# Shaping a two-helix binder for an exonuclease

The starting design is a 63-residue minibinder that lays two helices against its target, a 3'-5' exonuclease.

Target sequence: MKTLPNTQQLQAFETFVSAFDFMLCVDLEATCDELMESETPRALIVRPDEMETIEIGLAVVDLRTLETVEMFQRYVRPALHPTLTEFCTSLTSIKQADVDAAQAFSEVAMEVTALLQKYPSALWGSWGHYDADQLAADVLRANCRPILPGIAYLDLERRYCEIFACPSLGLRPAVEALGLAWSGRYHRGIDDARNLANMVTLLLEKARCIS

Starting binder: MSEEERESLERFSRAFGSKYRHYRKKLAEAGDDGSMTPERMEQMERNWRAVRRKAVEEYKGRL

Computed backbone of the complex, before any changes:
């Protein structure tokens, strides 16, 4: 990263986050379809409003020690469009067999709720608001109890962009701009969540060195 | 249309924008193999706008 952080924004980030004991860094993969078409849109198999989460990646950061203390990964079986498009498989590397063997969203949501009980005083965050919007849609479609109920949410991309006064960017370039090497495969929920957690801990380390 | 219905419609429509920007970034990061040309990106944006327009009208009709 060649741009210095705004000290006030970095300290505000640390102050807000340090009100909690744990941060759940979340990344999702979802069913999707290629929207490439000539002049007339073709019929999509999976419309954007019909996307369903098929992988939940979650890294738990202990905000006092700045250690990642748990990694959680589950595939999720889609209900509305259970057969993955070739585009989705190509983009995510998630195979039909992975989702066919998986539990339904409502069952995985219960597992996440159980995990959350191990980590009182938590907040959660993701790279951009997309993940919150997608989970809300999944809960509504499944007509199940909320996933991540009652905990605060933070859009980590927005905070990053405020700290560094930069335009919106992808997670990988943001991680690399901080001097961190990307760990794992791109566009897999578990690996993206791990790298998001590493970024969060680095930002908190920087903030605490200043204060 | 009520203020609540107008706000609901706006949230529904903005969710498409959020998803489009998310996947546009993913495709850009995935494709250093030349598969994501400027022409392909423009076509993808047109398709997203068309799908959003149709979905928003359907949602509005359910309000």
């Amino acid at each position: 990263m060649k741009t210095l952080p705004n000290t006030q924004q970095l300290q505000a980030f640390e102050t807000f986050v340090s009100a909690f004991d744990f941060m759940l860094c979340v990344d999702l993969e979802a069913t999707c379809d290629e929207l490439m078409e000539s002049e007339t849109p073709r019929a999509l198999i999976v419309r954007p409003d019909e996307m369903e989460t098929i992988e939940i990646g979650l890294a738990v950061v202990d905000l006092r020690t700045l250690e990642t203390v748990e990694m959680f990964q589950r595939y999720v079986r889609p209900a509305l469009h259970p057969t993955l498009t070739e585009f989705c498989t190509s983009l995510t590397s998630i195979k039909q067999a992975d989702v066919d063997a998986a539990q339904a969203f409502s069952e995985v949501a219960m597992e996440v709720t159980a995990l959350l009980q191990k980590y009182p005083s938590a907040l959660w965050g993701s790279w951009g608001h997309y993940d919150a919007d997608q989970l809300a849609a999944d809960v509504l479609r499944a007509n199940c109890r909320p996933i991540l109920p009652g905990i605060a949410y933070l859009d980590l991309e927005r905070r990053y962009c405020e700290i560094f006064a930069c335009p919106s960017l992808g997670l990988r370039p943001a991680v690399e701009a901080l001097g961190l090497a990307w760990s794992g495969r791109y566009h897999r929920g578990i690996d993206d969540a791990r790298n998001l957690a590493n970024m969060v801990t680095l930002l908190l380390e920087k903030a605490r060195c200043i204060s | 249309m009520s203020e609540e219905e107008r706000e609901s419609l706006e949230r529904f429509s903005r969710a498409f924008g959020s998803k489009y920007r998310h996947y546009r970034k993913k495709l850009a990061e995935a494709g250093d193999d030349g598969s994501m040309t400027p022409e392909r990106m423009e076509q993808m944006e047109r398709n997203w706008r068309a799908v959003r327009r149709k979905a928003v009208e359907e949602y509005k009709g359910r309000l």

Helix 1 runs from target Pro48 and Asp49, past Tyr130, to His187. Helix 2 lies along the target loop that holds Glu34, Leu35 and Met36, and reaches Arg47. All structures here are computed, as is every verdict on whether binding improves, weakens or holds.

Each mutant is made from the working design, the best so far, and compared with it. Substitutions are always in the binder.

## Helix 1 around target Pro48 and Tyr130

Binder Lys19 hydrogen-bonds to target Gln134 and the Pro48 backbone. Binder Tyr23 hydrogen-bonds to target Tyr130 and nestles against Cys32, Met51 and Leu91. What happens with Lys19 to Leu and Tyr23 to Val?

Result: The mutant is a poorer predicted binder, with no reliable placement on the target. Neither new side chain can hydrogen-bond, and valine is much smaller than tyrosine, so either substitution could be responsible.

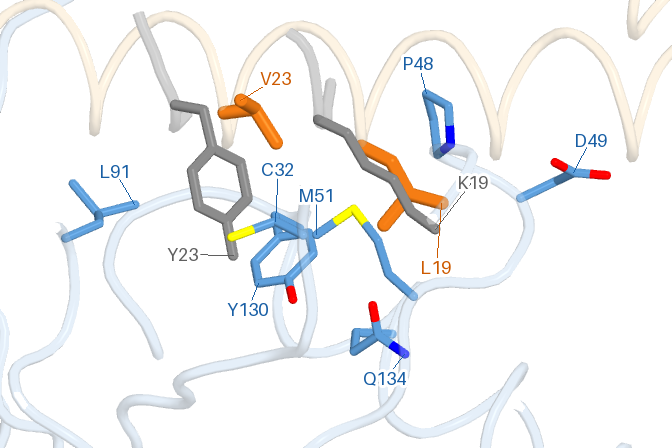
Lys19 to Leu and Tyr23 to Val near target Pro48, Met51 and Tyr130, with old side chains gray, new ones orange and target residues blue. The close-ups each come from a single predicted structure, whose polar contacts are dashed; the text follows the consensus of the predictions, so the two can differ.

Binder His22 rests on target Tyr130, while Arg40, on helix 2, forms a salt bridge with target Glu34. How does His22 to Arg with Arg40 to Val fare?

Result: This is a far poorer predicted binder, and its position is uncertain. Losing either the ring or the charge pair may matter.

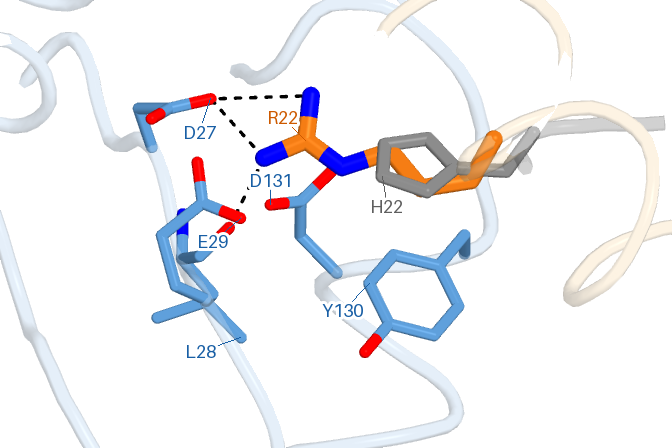
His22 to Arg near target Glu29, Tyr130 and Asp131.

What about Lys19 to Thr alone, at the position that contacts target Pro48, Tyr130 and Gln134?

Result: A poorer predicted binder emerges, without a dependable pose. Threonine is polar but probably too short to reach lysine's partners.

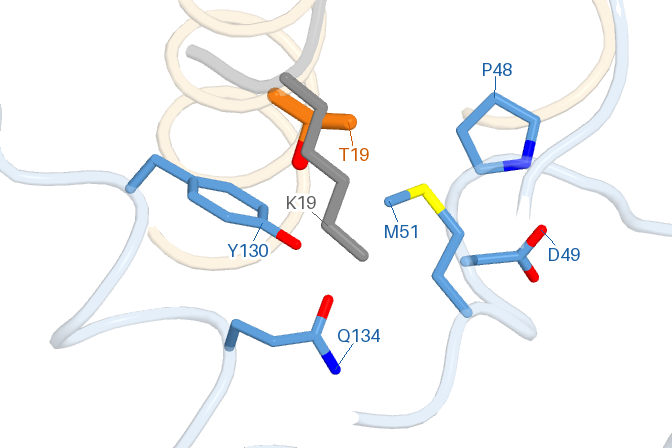
Lys19 to Thr near target Pro48, Tyr130 and Gln134.

Binder Phe12 leans on target Asp49. What does Phe12 to Thr do?

Result: It gives a poorer predicted binder that cannot be placed with confidence. The ring may supply useful contact area, and threonine is also less suited to a helix.

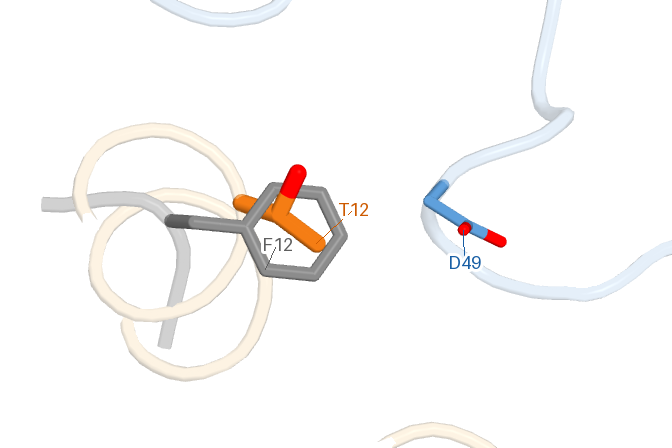
Phe12 to Thr beside target Asp49.

Binder Ser18 only grazes target Tyr130 and Asp133. What follows from Ser18 to Arg?

Result: The mutant is a better predicted binder and becomes the working design. Arg18 lies against target His129 and forms a salt bridge with Asp133, although binder Phe16 loses touch with Asp49. The long, positive side chain likely spans a gap to the acid that serine could not.

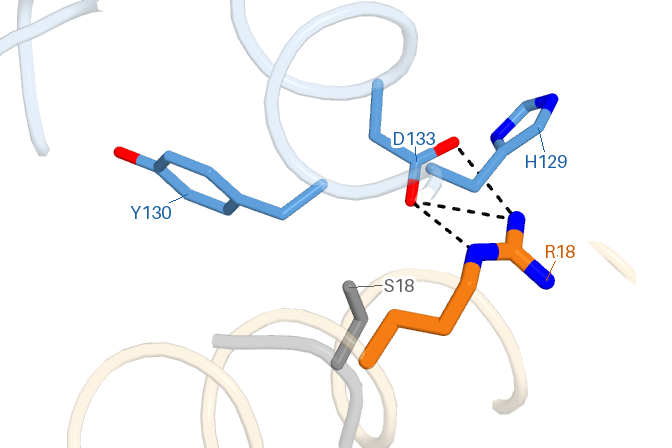
Ser18 to Arg near target His129, Tyr130 and Asp133.

## The later turns of helix 1

Binder His22 still sits on target Tyr130, and Leu27 meets the hydrophobic Phe87 and Leu91. What comes of His22 to Ile with Leu27 to Tyr?

Result: The pair makes a far poorer predicted binder, with no trustworthy pose. Isoleucine lacks histidine's flat ring and tyrosine may crowd leucine's site, but their effects cannot be separated.

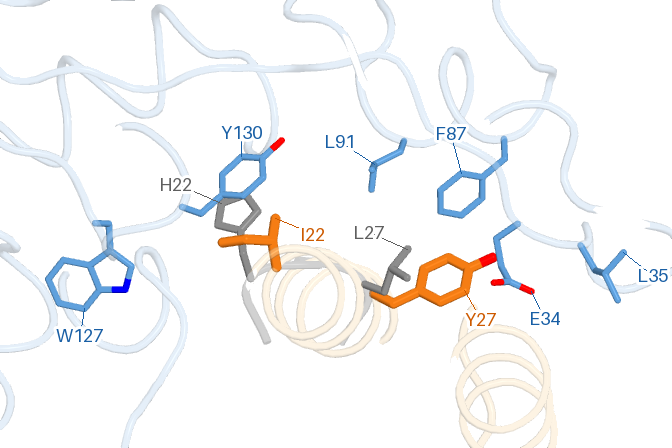
Leu27 to Tyr and His22 to Ile near target Phe87, Leu91 and Tyr130.

Binder Lys26 forms a salt bridge with target Glu29. The binder's own Glu29 hydrogen-bonds to the target Leu171 backbone, and both binder residues touch target His187. How do Lys26 to Leu and Glu29 to Leu perform together?

Result: The mutant is a much poorer predicted binder, and where it sits is unclear. Leucines offer packing but neither charge nor hydrogen bonds, which this polar patch probably needs.

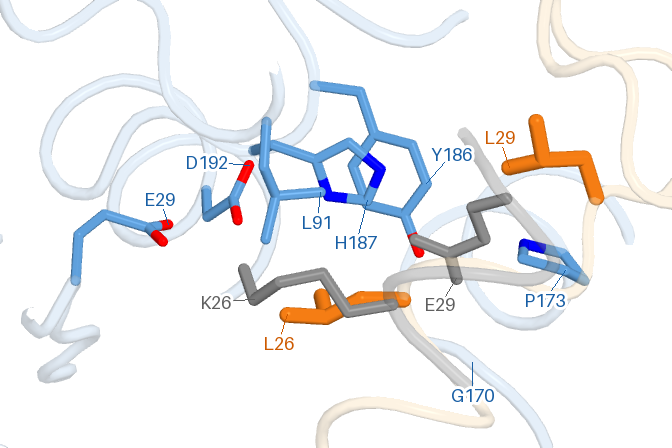
Glu29 to Leu and Lys26 to Leu near target Glu29, Pro173 and His187.

Binder Lys25 pairs with target Glu157 and hydrogen-bonds to Ser168. On helix 2, Asn47 hydrogen-bonds to the target Leu35 backbone. What is the effect of Lys25 to Glu with Asn47 to Phe?

Result: Again the prediction is a far poorer binder, lacking a settled pose. Glu25 would face another acid, making repulsion plausible, though the bulky Phe47 may contribute.

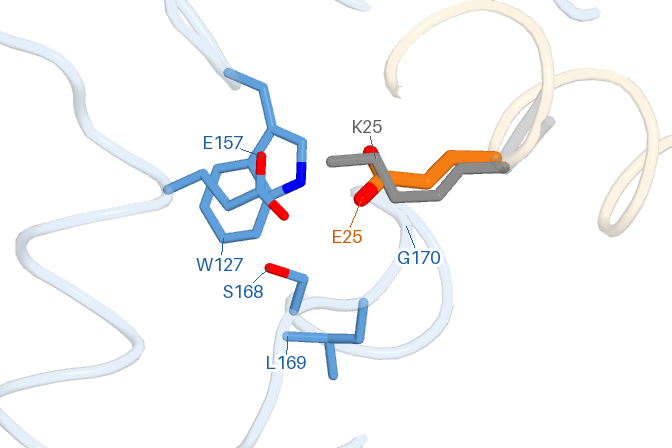
Lys25 to Glu near target Glu157, Ser168 and Leu169.

With binder Lys26 bridging to target Glu29 and Leu27 against target Phe87 and Leu91, what do Lys26 to Tyr and Leu27 to Arg bring?

Result: They yield a far poorer predicted binder whose placement is unreliable. One removes a charge facing an acid, and the other puts a charge beside hydrophobic residues. Either mismatch could explain it.

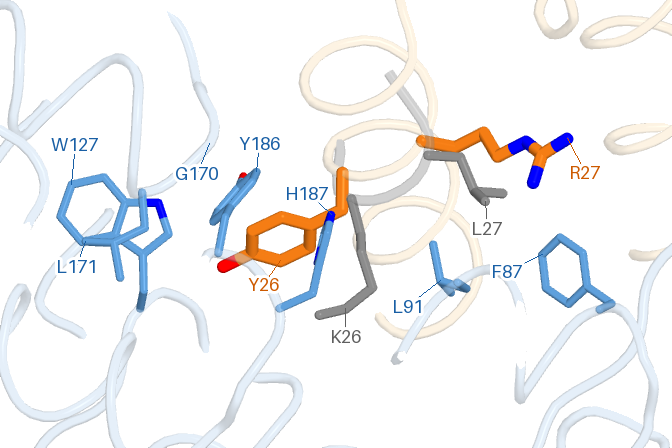
Lys26 to Tyr and Leu27 to Arg near target Phe87, Leu91 and His187.

## Helix 2 and its neighbors

Binder Asn47 touches target Leu35 and hydrogen-bonds to its backbone, while Val51 contacts target Pro48. Where do Asn47 to Thr and Val51 to Glu lead?

Result: This mutant is a far better predicted binder, and both substitutions join Arg18 in the working design. Thr47 packs against target Leu44. Glu51 keeps the Pro48 contact and adds a salt bridge with target Arg47. Elsewhere, binder Arg40 now hydrogen-bonds to the Leu35 backbone, Lys26 hydrogen-bonds to His187, and Met44 meets Glu34, while Trp48 leaves Leu35. The new charge pair is an appealing explanation, but neither substitution is tested alone.

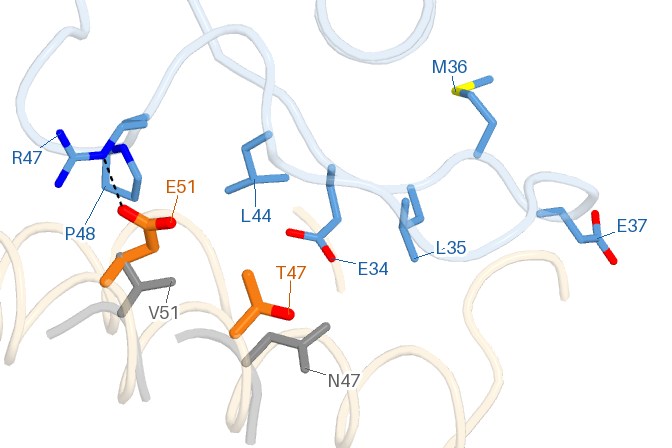
Val51 to Glu and Asn47 to Thr near target Leu35, Leu44, Arg47 and Pro48.

Across on helix 1, Lys19 now hydrogen-bonds to the target Pro48 backbone and packs against Pro48, Met51 and Tyr130. How does Lys19 to Thr behave in this setting?

Result: It is a far poorer predicted binder. Thr19 still touches target Met51 and Tyr130 but loses Pro48 altogether, and contacts around His187 also shift. Every replacement tried here is consistent with a need for lysine's reach and hydrogen-bonding tip.

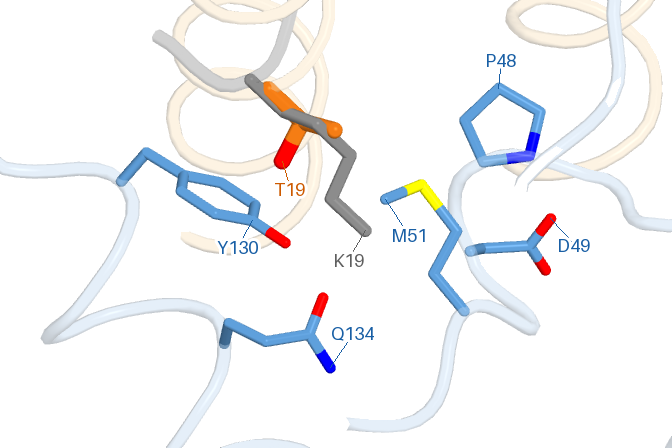
Lys19 to Thr near target Pro48, Met51 and Tyr130.

Binder Met44 lies against target Glu34. What changes with Met44 to Ser?

Result: The mutant is a poorer predicted binder, even though Ser44 hydrogen-bonds to Glu34. That bond may not repay the loss of methionine's packing surface, perhaps because water competes for it.

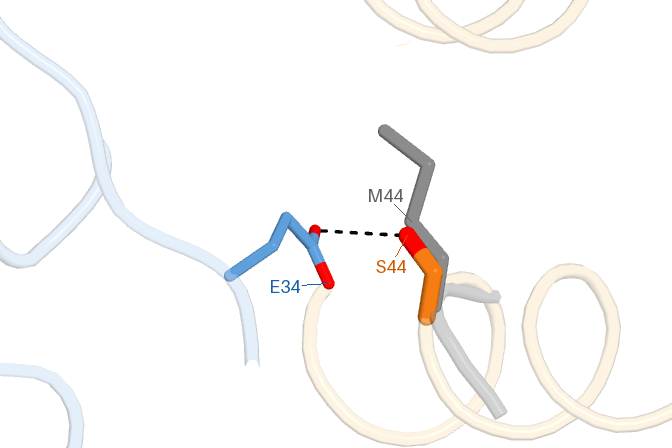
Met44 to Ser beside target Glu34.

## The connecting loop and the flanks of the interface

Thr37, in the loop between the binder's helices, has no lasting contact with the target. What does Thr37 to Ser do?

Result: Predicted binding is about the same, and the working design keeps threonine. Ser37 also stays clear of the target, which probably explains the tolerance. A salt bridge between binder Asp32 and target Arg172 disappears without evident cost.

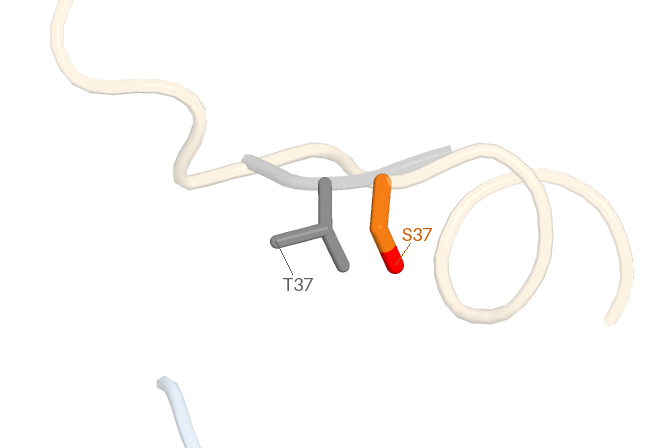
Thr37 to Ser, with no target residue near enough to be drawn.

Binder Lys25 engages target Glu157, Ser168 and Leu169. How does Lys25 to Arg compare?

Result: The two are comparable predicted binders, so lysine stays. Arg25 keeps those partners, adds a hydrogen bond to the Leu169 backbone and touches Gly170, while some binder contacts with His187 and Arg172 fall away. The retained positive charge likely lets either residue serve.

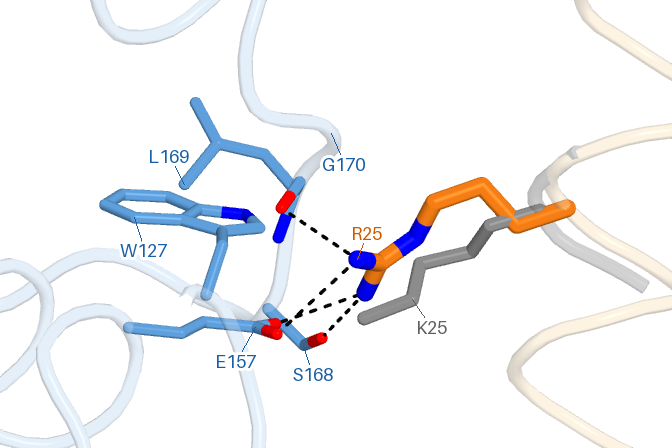
Lys25 to Arg near target Glu157, Ser168, Leu169 and Gly170.

Binder Tyr20 has no persistent target contact, whereas Arg40 hydrogen-bonds to the target Leu35 backbone and touches Glu37. What results from Tyr20 to His with Arg40 to His?

Result: The mutant is a poorer predicted binder. His20 remains away from the target, and His40 keeps arginine's contacts while adding Met36. These contacts do not explain the decline, which could stem from either substitution.

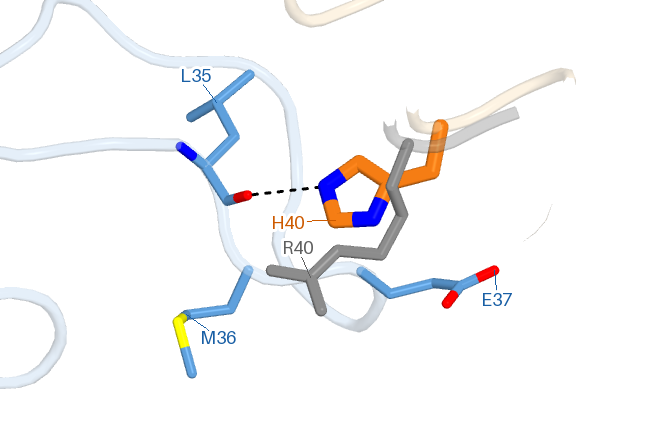
Arg40 to His near target Leu35, Met36 and Glu37.

## The whole interface

The best design carries Ser18 to Arg, Asn47 to Thr and Val51 to Glu. It is a far better predicted binder than the starting design, with a confidently modelled interface.

Final binder: MSEEERESLERFSRAFGRKYRHYRKKLAEAGDDGSMTPERMEQMERTWRAERRKAVEEYKGRL

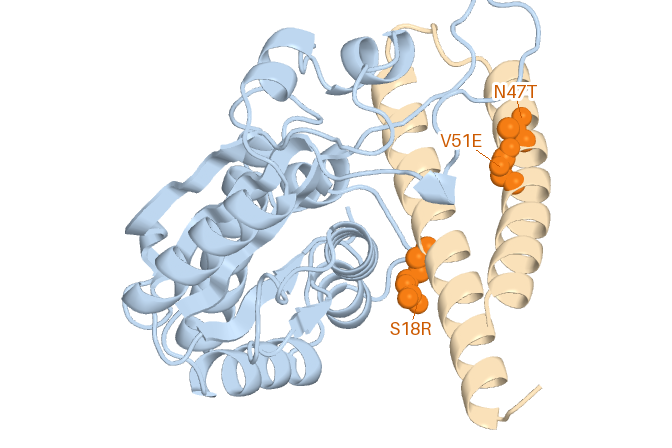
The final complex, with the target pale blue, the binder pale orange and side chains that differ from the start as orange spheres.

On helix 1, the predictions favor long, positive side chains: Arg18 for target Asp133, Lys19 for the Pro48 backbone, and lysine or arginine at binder position 25 for Glu157. They also favor keeping the ring of Phe12. Binder His22 and Tyr23 against target Tyr130, Lys26 against Glu29, Leu27 against Phe87 and Glu29 against His187 appear worth preserving, though they were changed only in pairs.

On helix 2, the predictions favor Thr47 together with Glu51, facing target Leu44 and Arg47, and methionine over serine at binder position 44. They weigh against shortening Lys19 and, less certainly, against placing an acid opposite target Glu157, a charge beside Phe87, or uncharged residues in place of those that form salt bridges.